# Fitting a minibinder to a Clostridium PRC-barrel domain

How can a small helical protein grip a surface where oily side chains sit among charges of both signs? This site on a PRC-barrel domain protein from Clostridium mixes phenylalanine and methionine with arginine, lysine and aspartate. Covering the first group sheds water favorably, while covering the second can be costly without polar partners.

The target sequence: MYRIKDFMLMDVINIERKRIGFIKDILISFNNRCLLGFCISPFRIFNKNLFVHIQDVITFNSSIVVKDTSIKQGLMISEIRGMDVVDINGDLLGMVEDFIFEKRDFKITGVVVSTGFIRNIIHGKKIFLIKDLILGEKNILYFSKNSKISFLTIPHELREVNKYE

The starting binder, 87 residues long: SLEQLVRRVIATLERRLQELQDEEERNGPTDSEEKRDRRELFIKQLIVAIDELGIVLGLFEAGDPAAARRFAFHLGSHAPLLAAVFQ

Predicted structure:
């Protein structure tokens, strides 16, 4: 298993052996619990970001080699890291820090949640199973695995352009 | 205010990023590989730090200053470049 931070800052090389940038952010489908691709920063601050769909990645080593770039597809992790995780009572459990996923199929299994800023909670991190989480407009809802109760109290899911094949 | 502090830090980091990019253009061919690698890593870290601080500003613009403060604290705890800003 790995974390999203294990991809950060990796060089991205195209099939013409040119370094086109580095991984600055990662694109996911929260509802389908999978990695969709990468946001690539050029080294110059005024150049546009590029995007790569995961199916266009040829190799994963110390850098990644890609056969093509794409349009942005999915949610950037940076958009989700600003979100709180709350329980069914509305109590703050923490803030999204990272994601844990399988290398073989790029499925997301866990969400790392930071709690170090909450008074009366010992500094630390908790790992939530992504199946127990629902993405809302402003925050992420944690369930106790009782799906009937959860459906009655679930915030509206964040609506994004999530196209993947 | 925290929002003003974040804006000043972003401006400072953008200036430092430009200085490093200018240094690479000016000195890159003659610098050692180790020095070029260190400079490039710092450039990458500055780009990411600027984006992360942009999230804090986005939360202020969305009208959620409590979330902005929580995220700023998180950045200071987990990003060495930003630790001194939010200590």
């Amino acid at each position: 298993m790995y974390r999203i931070k294990d991809f950060m800052l990796m060089d991205v090389i195209n099939i013409e052996r040119k370094r086109i940038g580095f991984i600055k952010d990662i694109l996911i489908s929260f509802n389908n619990r999978c990695l969709l691709g990468f946001c690539i920063s050029p080294f110059r601050i005024f150049n546009k970001n590029l995007f790569v769909h995961i199916q266009d990645v040829i190799t994963f080593n110390s850098s990644i080699v890609v056969k093509d770039t794409s349009i942005k597809q999915g949610l950037m992790i940076s958009e989700i890291r600003g979100m709180d995780v709350v329980d069914i009572n509305g109590d703050l459990l923490g803030m999204v820090e990272d994601f844990i996923f399988e290398k073989r199929d790029f499925k997301i299994t866990g969400v790392v949640v930071s709690t170090g800023f909450i008074r009366n909670i010992i500094h630390g991190k908790k790992i939530f199973l992504i199946k127990d989480l629902i993405l809302g407009e402003k925050n992420i809802l944690y369930f106790s695995k009782n799906s009937k109760i959860s459906f009655l109290t679930i915030p509206h899911e964040l609506r994004e352009v999530n196209k993947y094949e | 205010s925290l929002e003003q502090l974040v804006r000043r830090v972003i401006a400072t980091l953008e200036r430092r990023l430009q200085e490093l990019q200018d240094e690479e253009e000016r000195n890159g061919p003659t610098d050692s590989e180790e020095k070029r690698d260190r400079r490039e890593l710092f450039i990458k870290q500055l780009i990411v730090a600027i984006d992360e601080l942009g999230i804090v500003l986005g939360l202020f613009e969305a009208g959620d200053p409590a979330a902005a403060r929580r995220f700023a604290f998180h950045l200071g705890s987990h990003a060495p470049l930003l630790a001194a800003v939010f200590q």

All structures and outcomes here are model predictions, untested by experiment. Each variant mutates the reference, the best binder so far.

## 1. Positions 51 and 77

Would you call Asp51→Ser with Ser77→Asp a gain or a loss for binding? The prediction is a gain.

On helix 2, Ser51 still touches target Lys24 but gives up the salt bridge. On helix 3, position 77 goes from no steady contact to a salt bridge with target Arg81. One ion pair replaces another, and neither mutation can be credited alone. This variant becomes the reference.

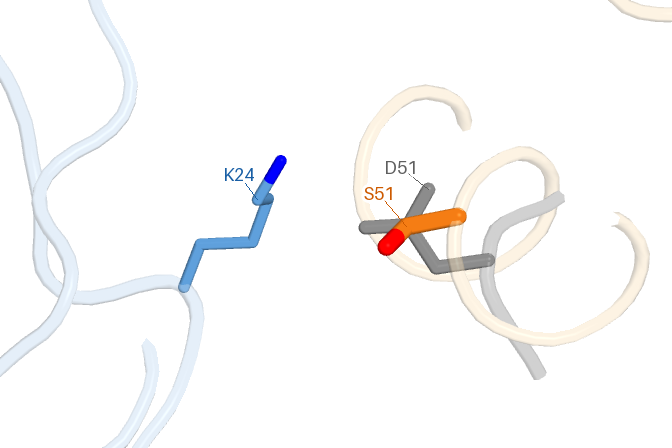
Asp51→Ser beside target Lys24, with the old side chain gray, the new one orange and target residues blue. The close-ups each come from a single predicted structure, whose polar contacts are dashed; the description keeps to bonds found in a majority of the models.

## 2. Positions 66, 68 and 72

Do Ala66→Ser, Ala68→Ser and Ala72→Gln leave binding better or worse than the reference? Far better, by prediction.

These helix 3 alanines had no steady target contact, and among their replacements only Ser66 grazes target Asp84. Their neighbors change more: binder Arg69 gains a salt bridge to Asp84, and Arg70 hydrogen-bonds to the backbone of target Glu79 and Arg81, while Phe71 and His74 lose contacts. The helix seems to settle differently, though the contacts do not reveal why. All three mutations carry forward.

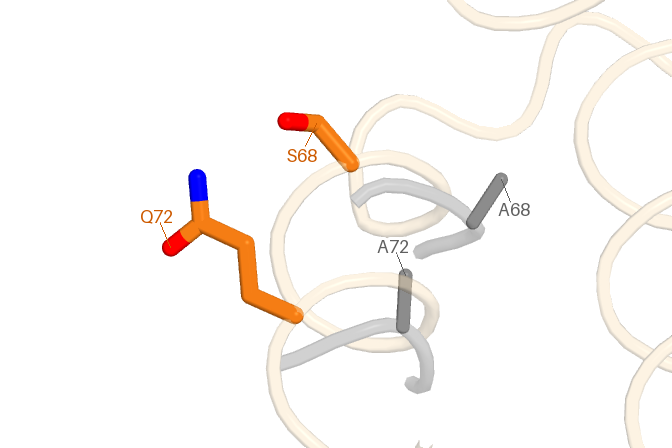
Ala72→Gln and Ala68→Ser, with the old binder laid onto the new pose and no target residue close enough to draw.

## 3. Positions 21, 41 and 52

Does combining Gln21→Arg, Leu41→Pro and Glu52→Tyr hurt binding? Yes, it is predicted to.

Arg21, on helix 1, keeps the backbone hydrogen bond to target Phe43 and adds packing on Phe43 and Arg44. Tyr52 packs against and hydrogen-bonds to target Arg81, replacing a salt bridge. Pro41 loses a faint contact and, lacking a backbone NH, may disturb helix 2. The reference stays.

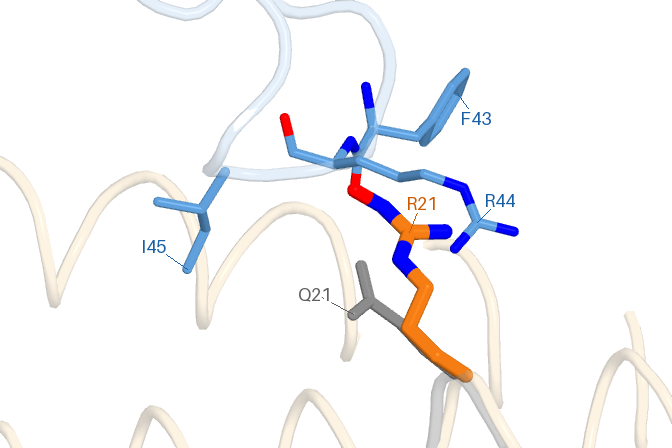
Gln21→Arg beside target Phe43, Arg44 and Ile45.

## 4. Positions 29 and 77

In your view, is Pro29→Ala with Asp77→Ser a gain or a loss? Seemingly neither; predicted binding is about level.

Binder position 29 has no steady target contact either way. Ser77 hydrogen-bonds to target Arg81 in place of the salt bridge, suggesting that a neutral polar partner suffices. Neither mutation is kept.

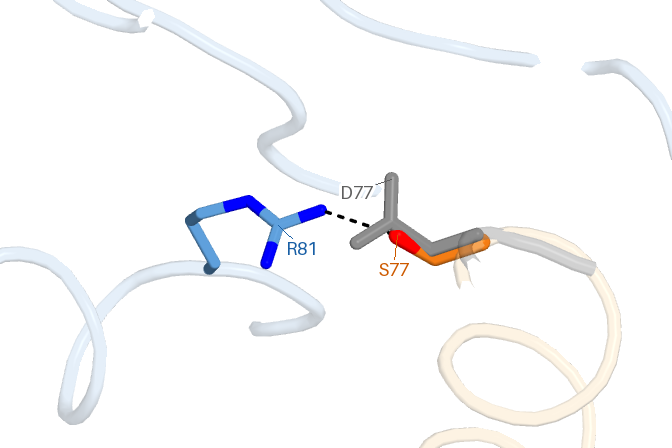
Asp77→Ser beside target Arg81.

## 5. Positions 17, 52 and 73

Is binding better or worse with Leu17→Tyr, Glu52→Arg and Phe73→Val? The modelled binding is far worse.

In the reference, binder Phe73 spreads across target Arg81, Gly82, Met95, Val96 and Glu97. The smaller valine reaches only Met95 and Phe117. Arg52 also brings a positive charge to target Arg81, where there was a salt bridge. Both plausibly outweigh Tyr17's new backbone hydrogen bonds to target Phe43 and Ile45. The reference stands.

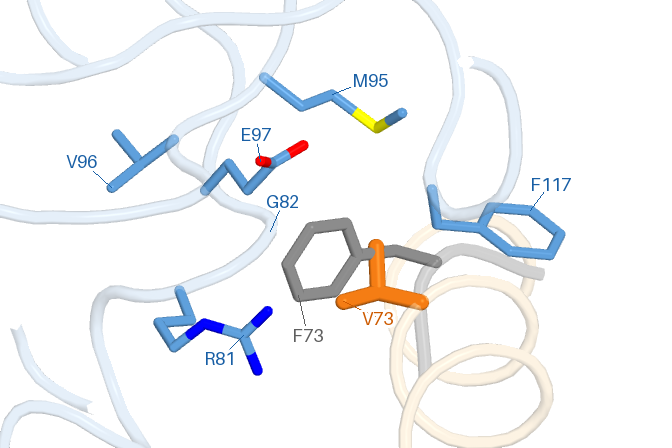
Phe73→Val with target Arg81, Gly82, Met95, Val96, Glu97 and Phe117.

## 6. Positions 17, 40 and 70

Do Leu17→Ile, Glu40→Leu and Arg70→His hurt binding? Yes, severely, in the prediction.

Ile17 keeps the packing on target Ile45, while Leu40 trades a salt bridge with target Arg19 for contact with Phe43. His70 hydrogen-bonds to the backbone of target Gly82 instead of Glu79 and Arg81. Histidine may lack the reach that lets arginine donate to both. Nothing carries forward.

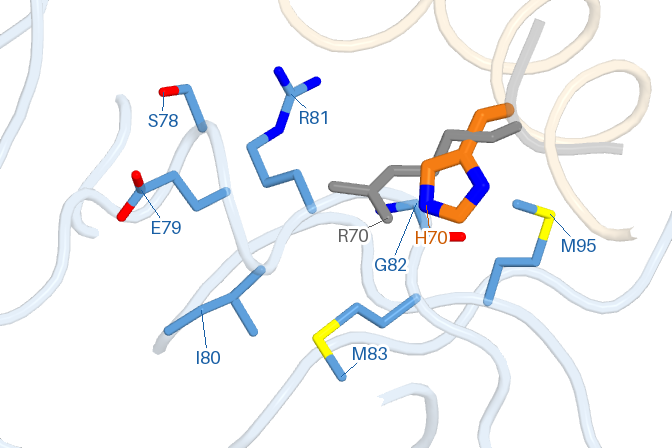
Arg70→His beside target Ser78 through Met83 and Met95.

## 7. Positions 52 and 73

Would you count Glu52→Asp with Phe73→Asn as a gain or a loss? A large predicted loss.

Asp52 keeps its charge but, one carbon shorter, only brushes target Arg81 and forms no salt bridge. Asn73 retains just target Met95 from the ring's broad footprint. A small amide probably covers this patch poorly. The reference is unchanged.

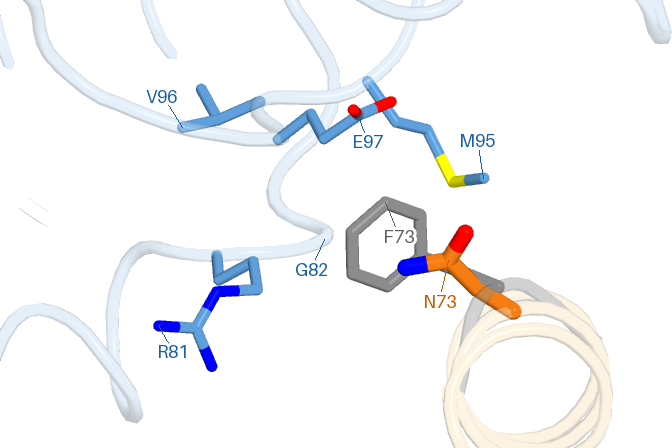
Phe73→Asn with target Arg81, Gly82, Met95, Val96 and Glu97.

## 8. Positions 40 and 70

Do Glu40→Asp and Arg70→Leu leave binding better or worse? Much worse, as computed.

Asp40 preserves the salt bridge to target Arg19 but lies near the like charge of target Asp11. Leu70 still rests on target Gly82, yet its side chain cannot donate hydrogen bonds. Losing arginine's backbone bonds is a likely cost, and the variant is set aside.

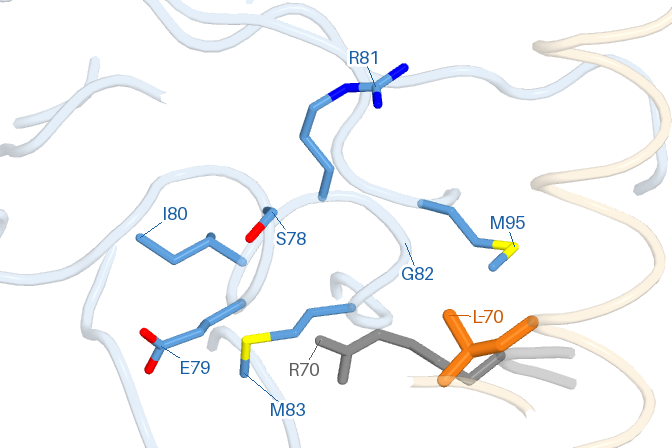
Arg70→Leu beside target Ser78 through Met83 and Met95.

## 9. Positions 51 and 69

Does Ser51→Thr with Arg69→Met hurt binding? Yes, predicted binding falls.

Threonine, like serine, only skims target Lys24. Met69 preserves arginine's packing on target Met95 but cannot pair with Asp84, making the missing charge the likelier explanation. The reference holds.

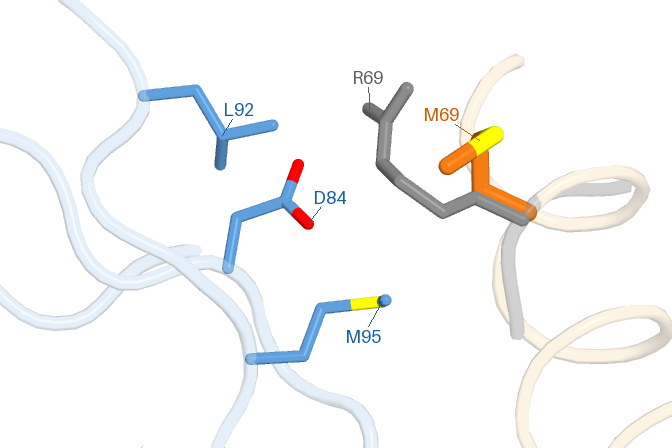
Arg69→Met with target Asp84, Leu92 and Met95.

## 10. Positions 69 and 70

Is Arg69→Ser with Arg70→Gln a gain or a loss, would you say? A loss, according to the prediction.

Ser69 lets go of target Asp84 and Met95. Gln70 bonds to the backbone of target Gly82 instead of Glu79 and Arg81, and binder Glu52 loses its salt bridge. The contacts do not explain why replacing both arginines costs less than some variants that replace one. Both arginines stay.

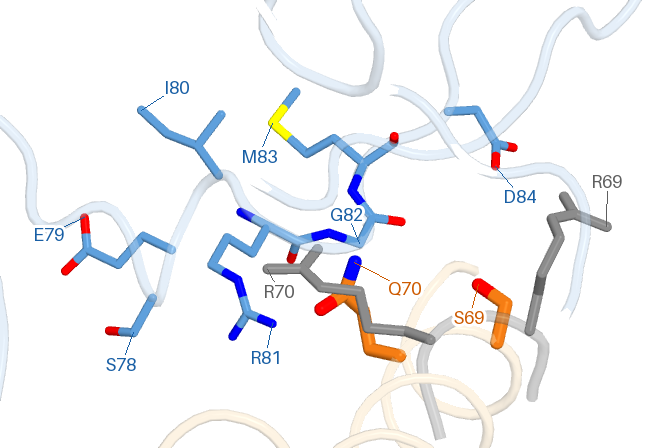
Arg70→Gln and Arg69→Ser beside target Ser78 through Asp84.

## 11. Positions 44 and 73

How does binding compare with the reference after Lys44→Met and Phe73→Leu, better or worse? It is predicted to be far worse.

No reliable bound arrangement emerges, so the new contacts are unknown. In the reference, binder Lys44 packs on target Leu9, Phe22 and Phe43, bonds to Leu9's backbone and pairs with Asp11. Methionine lacks that charged tip, and leucine lacks Phe73's flat ring, so two anchors may weaken at once. Neither mutation is kept.

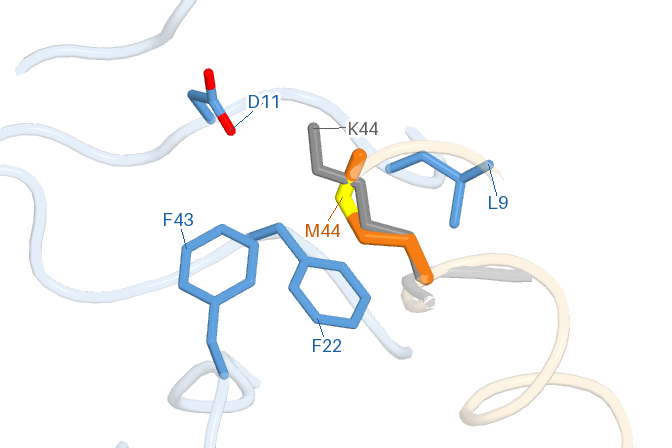
Lys44→Met with target Leu9, Asp11, Phe22 and Phe43, the variant laid onto the earlier design's pose.

## 12. Positions 40 and 77

Do Glu40→Tyr and Asp77→Glu hurt binding? No, predicted binding is essentially unchanged.

Tyr40 replaces the salt bridge to target Arg19 with packing on Arg19 and Phe43. Glu77 pairs with target Lys5 as well as Arg81, but approaches the negative Glu97. These exchanges may cancel, and the reference remains.

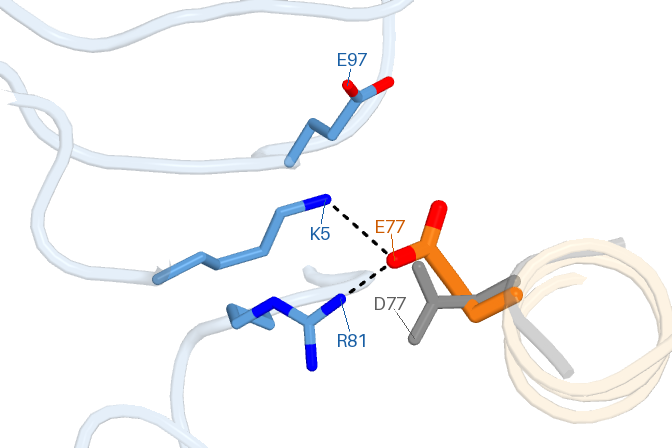
Asp77→Glu with target Lys5, Arg81 and Glu97.

## 13. Positions 52, 55 and 69

Do you expect a gain or a loss from Glu52→Asp, Ile55→Glu and Arg69→Tyr? The computed loss is large.

Asp52 misses target Arg81, and Glu55 gives up most of isoleucine's contact with target Ser78. Tyr69 keeps target Met95 and hydrogen-bonds to Asp84 and Gly82's backbone, but binder Arg70 loses its bond to target Glu79. The new hydrogen bonds apparently cannot repay two lost salt bridges and looser packing. Nothing is adopted.

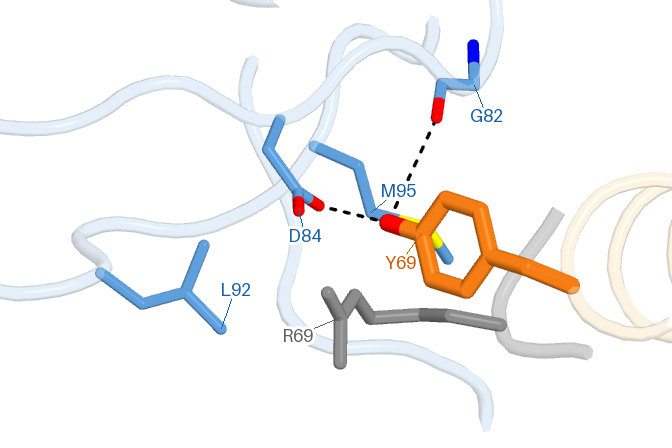
Arg69→Tyr with target Gly82, Asp84, Leu92 and Met95.

## 14. Positions 9 and 77

Do Val9→Ile and Asp77→Ser leave binding better or worse? Neither; the predictions look about equal.

Binder position 9, on helix 1, has no steady target contact before or after. Ser77 again hydrogen-bonds to target Arg81, further evidence that this salt bridge is dispensable. The reference is retained.

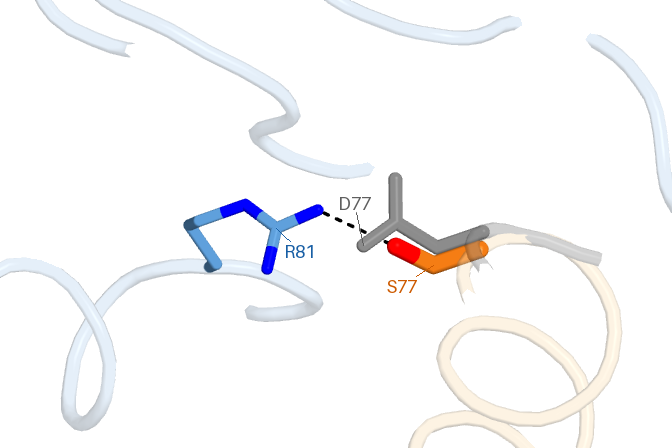
Asp77→Ser next to target Arg81.

## 15. Positions 52 and 70

Does Glu52→Asp with Arg70→Tyr hurt binding? Yes, modelled binding weakens.

Asp52 again falls short of target Arg81. Tyr70 packs on target Gly82 and Met83 but makes neither of arginine's backbone hydrogen bonds. Extra packing seems an incomplete substitute for these polar contacts, and the variant is not kept.

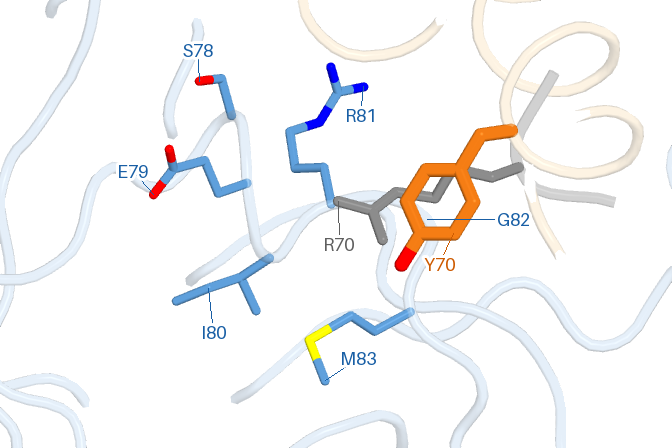
Arg70→Tyr beside target Ser78 through Met83.

## What this target wants

The best design is variant 2, carrying Asp51→Ser, Ala66→Ser, Ala68→Ser, Ala72→Gln and Ser77→Asp. Its interface is confidently modelled, and its predicted binding is far better than the starting binder's.

Its sequence: SLEQLVRRVIATLERRLQELQDEEERNGPTDSEEKRDRRELFIKQLIVAISELGIVLGLFEAGDPSASRRFQFHLGDHAPLLAAVFQ

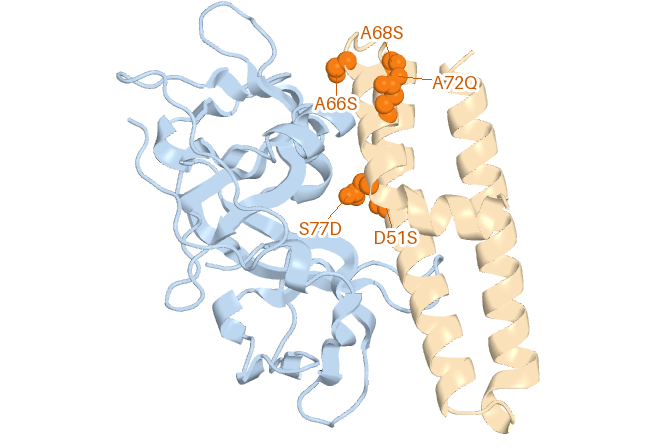
The final complex, with the target pale blue, the binder pale orange and side chains that differ from the start as orange spheres.

Because mutations always come in groups, each position's role is an inference. On helix 3, the predictions favor a broad aromatic ring at 73 over the target's Met95 patch, arginine at 69 for target Asp84, and arginine at 70 for the backbone of target Glu79 and Arg81. They also favor keeping Ser66, Ser68 and Gln72 together, despite their scant direct contact.

On helix 2, they favor lysine at 44, spanning oily target residues and Asp11, and glutamate at 52, long enough to reach target Arg81. Binder Leu17, Ile47, Val48 and Ile55 supply the surrounding packing. Position 77 appears to accept aspartate, glutamate or serine, and position 40 can take tyrosine, at least alongside Glu77.

The predictions argue against shrinking Phe73, replacing the charged tips at 44, 69 and 70, shortening or reversing the charge at 52, and putting proline inside helix 2.